User: The target is a DUF3168 domain-containing protein from Rhodovulum, and the binder is a 68-residue minibinder.

Target sequence: MRARLRADPGVAALAGERVNWDAHPQGAPRPALVLHLIAGAPGRTLTGPDGLWTGRIQIDAWARERAGAGALARATIACLNGLSESVIRGLWLASQRRDRAADPDDRTWLYRVSMDFSATWRER

Starting binder: SVFSFKDLIFLAIQSDEFGFDASELRRLVKKKPLSRSEYKKFMGEMKFADSKEEFRSLLNRFFDVDDN

Modelled complex:
Amino acid sequence: MRARLRADPGVAALAGERVNWDAHPQGAPRPALVLHLIAGAPGRTLTGPDGLWTGRIQIDAWARERAGAGALARATIACLNGLSESVIRGLWLASQRRDRAADPDDRTWLYRVSMDFSATWRER
Amino acid sequence: SVFSFKDLIFLAIQSDEFGFDASELRRLVKKKPLSRSEYKKFMGEMKFADSKEEFRSLLNRFFDVDDN
């Protein structure tokens, strides 16, 4: 997932290689993506060997400007929504929300578009 | 094993990103159980691996894997 987002021209134009799991590196600039695996479970058809897993991935698009977070989120959705390749059998945008947070230095706002994707993986 | 189902999915995602067989990694993880402290260190380092070589080095250190 991370490598695919970093290779996508739309995402790379805005965030470069700033796509990371769980945390944005200290001192790195924005815009950036932060990925979280929120939940994972066996597929609902666990009575047989369907070999599918389900889960939810949260992707946060952070930027110093509200419009920048929106642009990065749109590029991320264009890259990932409906993806089905390799171990990923399906990746679908389930919801998105907007908010902001004070920078730890308390001098500027950081804007976020948080995207929740429903995901299905092949076990094999 | 200290690995949750969510952790096993994350291992599968990372193995696919770096070109490793997710089924082989699941077997390896089950074969050599980690202590709680080893688990925390492995999971923390795995999410920050940036290359196939870093990921392979990580696997070798925690699971004694010699081939890739």
């Amino acid at each position: 997932m991370r490598a695919r987002l970093r290779a996508d021209p739309g995402v790379a134009a805005l965030a470069g290689e700033r796509v990371n799991w769980d945390a944005h590196p200290q001192g790195a600039p924005r815009p950036a993506l932060v990925l979280h695996l929120i939940a994972g479970a066996p597929g609902r058809t666990l009575t047989g060997p369907d070999g599918l897993w389900t889960g939810r991935i949260q992707i946060d698009a952070w930027a110093r400007e509200r419009a920048g977070a929106g642009a990065l989120a749109r590029a991320t959705i264009a890259c990932l929504n409906g993806l089905s390749e390799s171990v990923i059998r399906g990746l679908w945008l389930a919801s998105q929300r907007r908010d902001r947070a004070a920078d730890p230095d308390d001098r500027t706002w950081l804007y976020r578009v948080s995207m929740d994707f429903s995901a299905t993986w092949r076990e094999r | 094993s200290v690995f949750s189902f969510k952790d096993l999915i994350f291992l599968a995602i990372q193995s696919d990103e770096f070109g490793f067989d997710a089924s082989e990694l699941r077997r390896l993880v089950k074969k050599k159980p980690l202590s709680r402290s080893e688990y925390k260190k492995f999971m923390g380092e795995m999410k920050f691996a940036d290359s196939k070589e870093e990921f392979r080095s990580l696997l070798n250190r925690f699971f004694d894997v010699d081939d890739n």

Where do they meet?

Advisor: Every structure and binding outcome here is a prediction, with nothing measured. The binder's first helix lies across target strands bearing W21, L37, W53 and W121. Around this hydrophobic patch, polar binder residues reach the target's R2, R6, D22 and S86. The starting binder is the first working design, against which variants are compared until one improves on it.

User: Is F10Y with A49V harmful or helpful?

Advisor: Harmful, apparently: predicted binding weakens. Binder F10, in the first helix, rests against target W21, and the backbone of binder loop residue A49 hydrogen-bonds to target R2. The variant has no reliable placement, so its contacts are unknown.

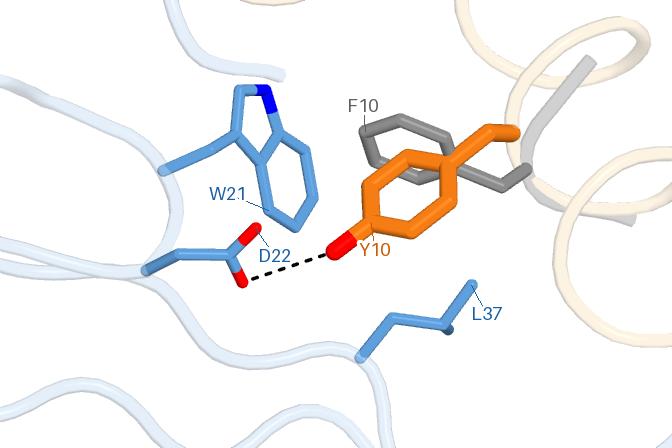
F10Y beside target W21, D22 and L37, with the old side chain gray, the new one orange and target residues blue. Each close-up shows one of several predicted models, with close polar atoms joined by dashes; a bond that most other predictions lack is treated as absent in the text.

User: Statement: Q14N with D50W would impair recognition of the target. True?

Advisor: True, predicted recognition is impaired. Binder Q14 hydrogen-bonds to target W21, and the binder's loop residue D50 forms salt bridges with target R2 and R6. No trustworthy arrangement emerges for the variant. Asparagine may fall short, and tryptophan lacks the charge for those bridges.

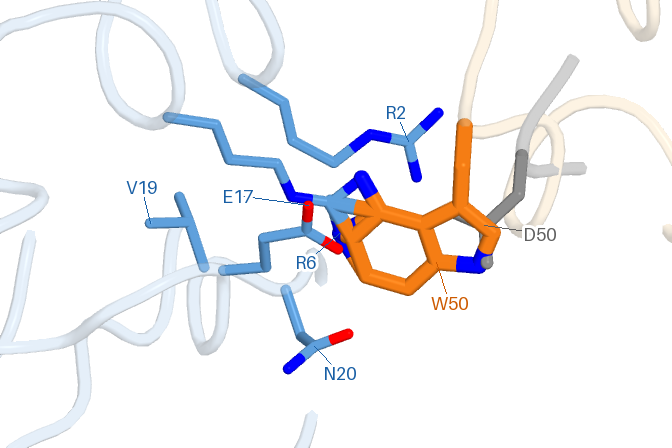
D50W with target R2, R6, E17, V19 and N20.

User: True or false: F5R with F10V makes this a weaker binder.

Advisor: True, it is predicted to weaken. Binder F5 lies against target P42 and W53, and binder F10 against target W21. The variant's position is uncertain, but losing both rings plausibly strips hydrophobic contact from the first helix.

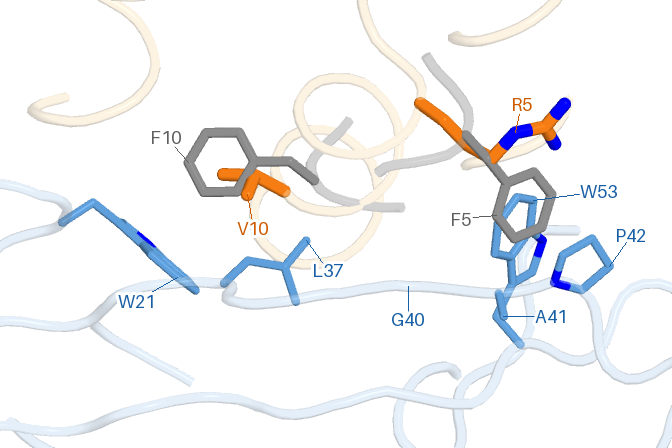
F5R and F10V near target W21, L37, P42 and W53.

User: Does K6E with K47L harm or help?

Advisor: It apparently harms modelled binding. Binder K6 touches target L37 and I38 and hydrogen-bonds to the L37 backbone, while binder K47, in the third helix, pairs with target D22. The variant cannot be placed confidently, and neither new side chain offers lysine's positive, hydrogen-donating tip.

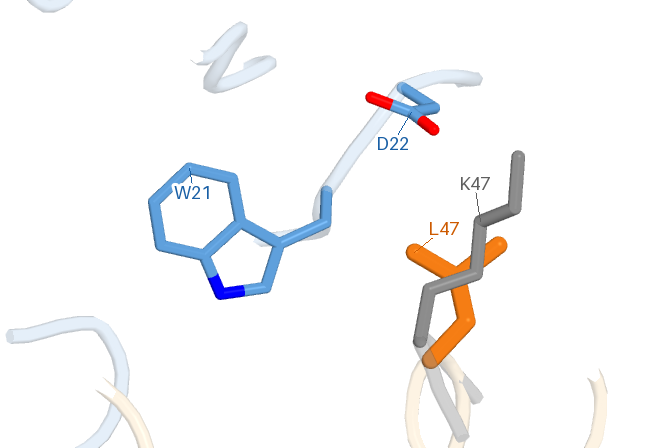
K47L beside target W21 and D22.

User: D16K with E17A would impair recognition. Is that true?

Advisor: Yes, recognition is expected to suffer. Binder D16 hydrogen-bonds to target S86. Binder E17 bonds to the backbone of target M1 and R2 and pairs with R2's charge. Removing both acids probably undoes these polar anchors, though the variant yields no dependable structure for the complex.

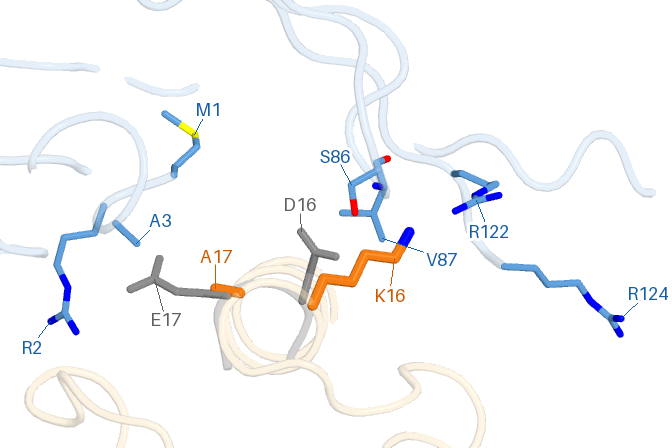
D16K and E17A, laid onto the earlier design's pose, near target M1, R2, S86 and V87.

User: True or false: F10W with R26P weakens binding.

Advisor: False; predicted binding barely shifts. Binder W10 keeps target W21 and also reaches L37, suggesting room for a larger ring. In the binder's second helix, position 26 trades target W53 and E123 for T47. Target R2 gains a hydrogen bond from the backbone of binder K47 but loses its salt bridge with binder E17. The working design stays unchanged.

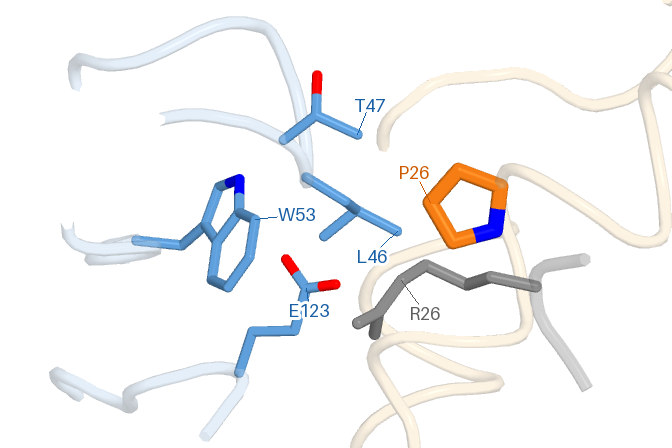
R26P with target L46, T47, W53 and E123.

User: Is F5H with I9L harmful or helpful?

Advisor: Helpful, apparently: predicted binding improves, and this becomes the working design. Binder H5 still presents a ring to target P42 and W53. Binder L9 keeps target L37, W53 and W121 but leaves G40. Binder K6 and A22 gain contacts with target A39 and E123, respectively. The helices may settle more comfortably, though neither replacement can be credited alone.

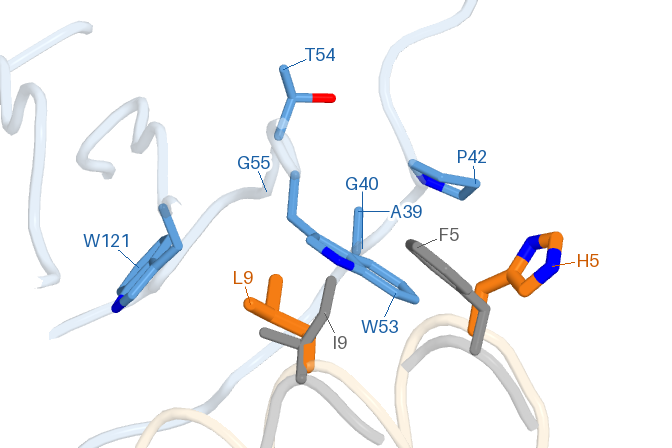
F5H and I9L among target G40, P42, W53 and W121.

User: Statement: F10Y with R26Y would impair recognition. True?

Advisor: True, and the predicted loss is large, with no convincing bound arrangement. In the working design, binder F10 touches target W21 and L37, and binder R26 forms salt bridges with target D50 and E123. Both variants containing F10Y fare badly, so its hydroxyl may be unwelcome, but neither isolates it.

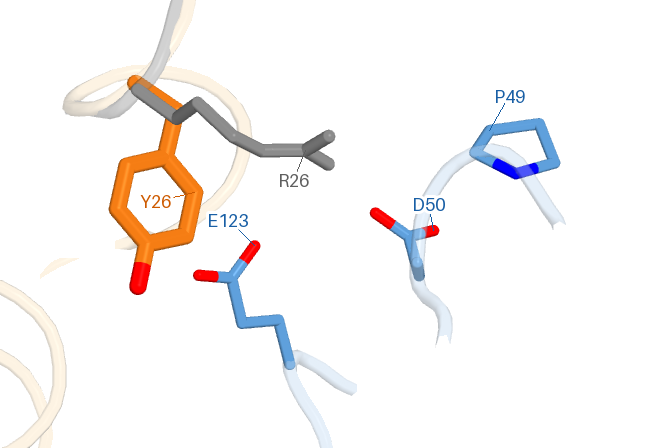
R26Y, laid onto the earlier design's pose, near target P49, D50 and E123.

User: True or false: L8R with R26F makes a weaker binder.

Advisor: False, it becomes a stronger binder in the prediction, and both replacements join the working design. Binder position 8 exchanges contact with target W53 for a salt bridge to E123. Binder F26 gives up arginine's bridges but still leans on that glutamate, so the charge pairing seems to move between helices. Binder L9, A12 and I13 also gain target G55, W121 and M1, respectively, while some older contacts disappear.

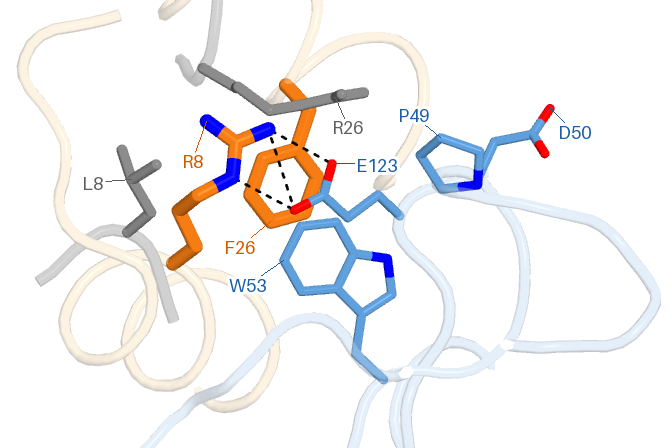
L8R and R26F with target P49, D50, W53 and E123.

User: Is S23D with L25V harmful or helpful?

Advisor: Very harmful to predicted binding, apparently. Binder S23 only grazes target E123 and R124, whereas D23 forms a salt bridge with R124. Binder position 25 has no lasting target contact either way. The first helix loses its recent contacts with target G55, W121 and M1 while gaining hydrogen bonds. The local contacts do not explain the drop; valine may destabilize the second helix.

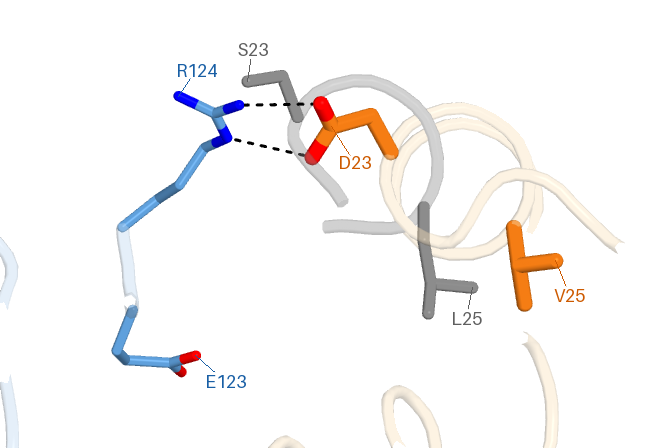
S23D and L25V with target E123 and R124.

User: I13M with A22I would impair recognition. True?

Advisor: True, modelled recognition declines. Binder M13 keeps target W21 and I57 but swaps M1 for I88. Binder I22 extends beyond target V87 to E123 and R124, while binder D16 loses packing against target E85 and I88. The extra bulk may disturb the fit along that loop.

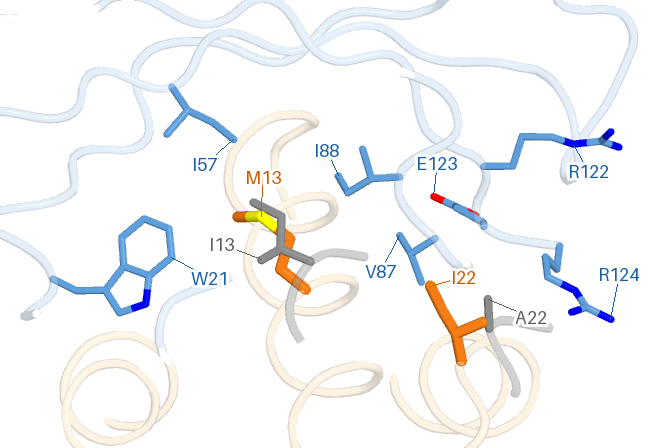
I13M and A22I near target W21, I57, V87, I88 and E123.

User: True or false: D16N with K47F weakens binding.

Advisor: False; computed binding hardly moves, and the working design stands. Binder N16 replaces a like-charge encounter with target E85 by a hydrogen bond and keeps bonds to the V87 and I88 backbone. Binder F47 retains target W21 but loses the D22 salt bridge. A gain and a loss may cancel.

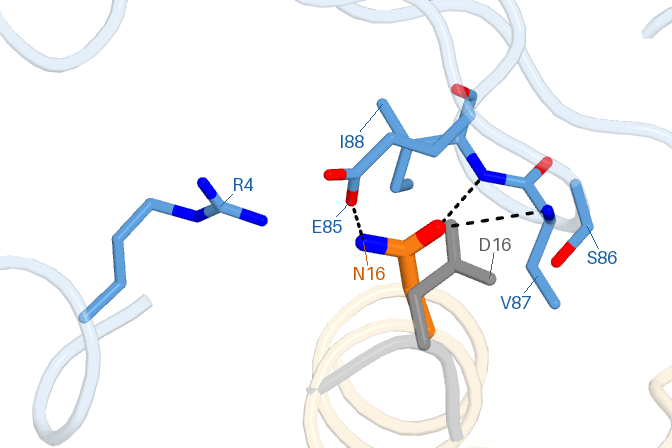
D16N beside target R4, E85, S86, V87 and I88.

User: Does R8P with E17Q harm or help?

Advisor: It harms, according to the prediction. Binder P8 touches target L46 and W121 but forfeits the E123 salt bridge, and proline may distort the first helix. Binder Q17 keeps hydrogen bonds to the backbone of target M1, R2 and A3 but loses R4. A neutral amide probably suits the positive end of that target helix less well than an acid.

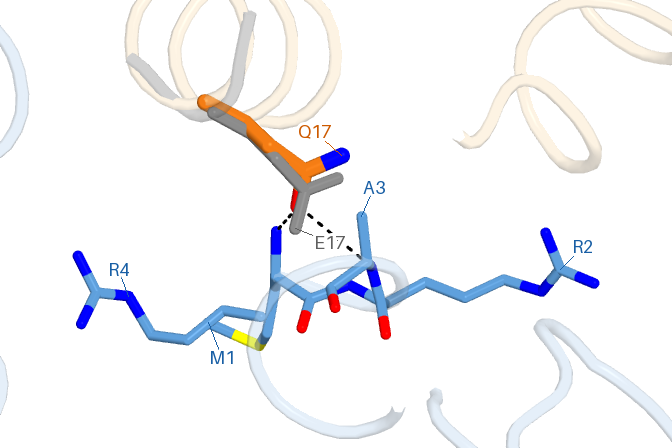
E17Q with target M1, R2, A3 and R4.

User: Statement: I13L with F48A would impair recognition. True?

Advisor: Not true; predicted recognition improves greatly, making this the working design. Binder L13 keeps target M1, W21 and I57 and adds I88. In the third helix, binder F48 only brushes target R2, whereas A48 hydrogen-bonds to it through its own backbone. Leucine may fit the pocket better and alanine may allow a closer approach, but their contributions cannot be separated.

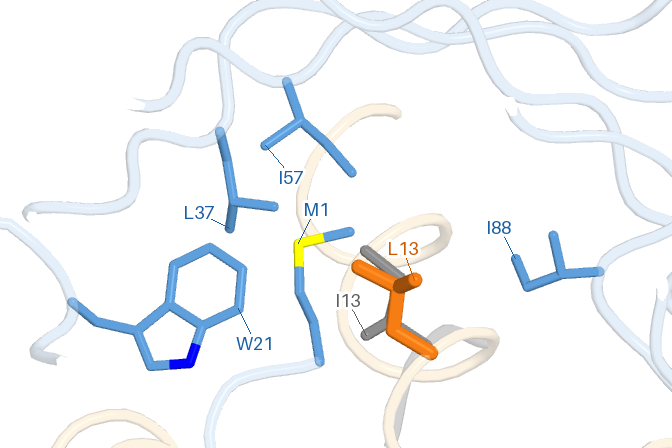
I13L among target M1, W21, L37, I57 and I88.

User: True or false: L9M with A48E makes a weaker binder.

Advisor: True, it is predicted to be far weaker. Binder M9 keeps target G55, I57 and W121 and adds L37, and binder E48 retains the backbone bond to target R2. However, binder L13 loses target M1, W21 and I57. The longer methionine may lever it away, although the added charge could also matter.

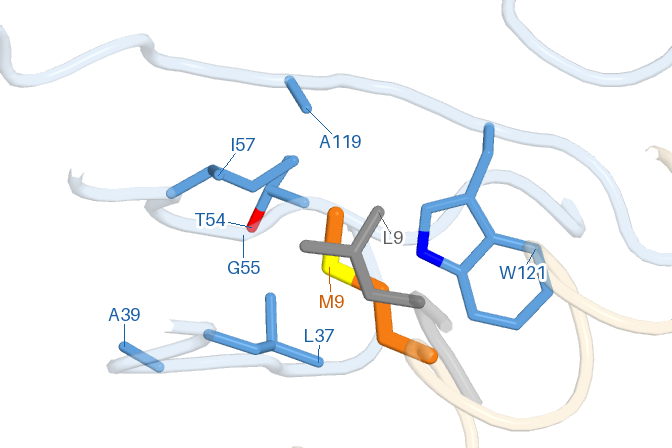
L9M near target L37, G55, I57 and W121.

User: Is F10R with A12G harmful or helpful?

Advisor: Harmful, apparently, with a large predicted loss. Binder R10 still touches target W21 and L37 and adds a salt bridge to D22. Binder G12 loses alanine's contact with target W121 and scarcely reaches V87, while binder L9 leaves target G55 and I57. The new bridge seems unable to offset poorer packing, and glycine may loosen the helix.

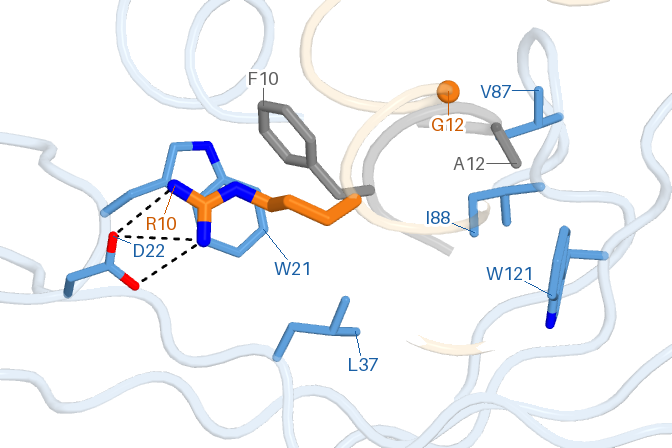
F10R and A12G with target W21, D22, L37, V87 and W121.

User: R8Y with L13I would impair recognition. Is that true?

Advisor: Yes, expected recognition is impaired. Binder Y8 keeps arginine's contact with target W53 but loses the E123 salt bridge. Binder I13 touches target W121 instead of M1, W21, I57 and I88. Branching next to the backbone may suit that pocket poorly, though the lost charge is another candidate.

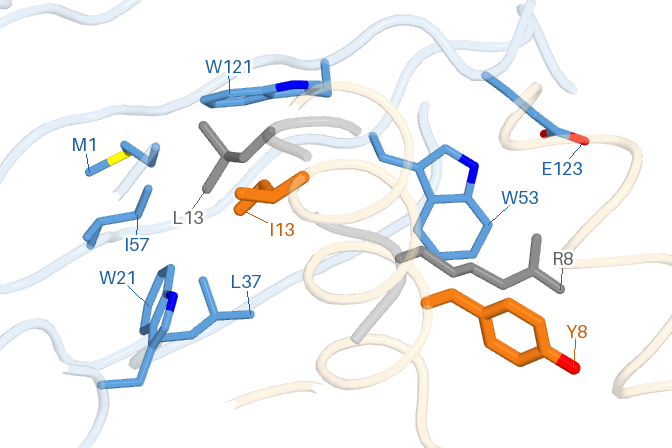
R8Y and L13I near target M1, W21, W53, I57, W121 and E123.

User: Which design comes out best?

Advisor: The working design carrying F5H, L8R, I9L, I13L, R26F and F48A. It is predicted to bind far better than the start, with a confidently modelled interface.

Final sequence: SVFSHKDRLFLALQSDEFGFDASELFRLVKKKPLSRSEYKKFMGEMKAADSKEEFRSLLNRFFDVDDN

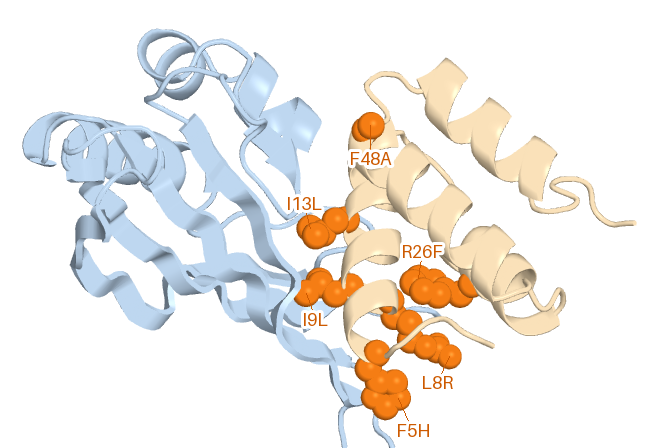
The final complex, with the target pale blue, the binder pale orange and side chains that differ from the start as orange spheres.

User: What does this target want from a binder?

Advisor: The predictions favor a closely fitted hydrophobic face on the first helix. That means leucine at binder position 9 against target G55, I57 and W121, phenylalanine or perhaps tryptophan at 10 against W21 and L37, alanine at 12 against W121, and leucine at 13 among M1, W21, I57 and I88.

Around that face, they favor binder H5 against target P42 and W53, binder R8 and F26 beside target E123, and a small residue at binder position 48 near target R2. Binder positions 16 and 17 suit hydrogen-bond acceptors facing the target's backbone, preferably an acid at 17. Binder K47 complements target D22, and binder D50 complements target R2 and R6.

The predictions disfavor variants with proline or glycine in the first helix, methionine at 9 or 13, or tyrosine, valine or arginine at 10. Because the replacements come in pairs, each preference is an inference. An added salt bridge at the edge does not appear to compensate for disturbed packing at the center.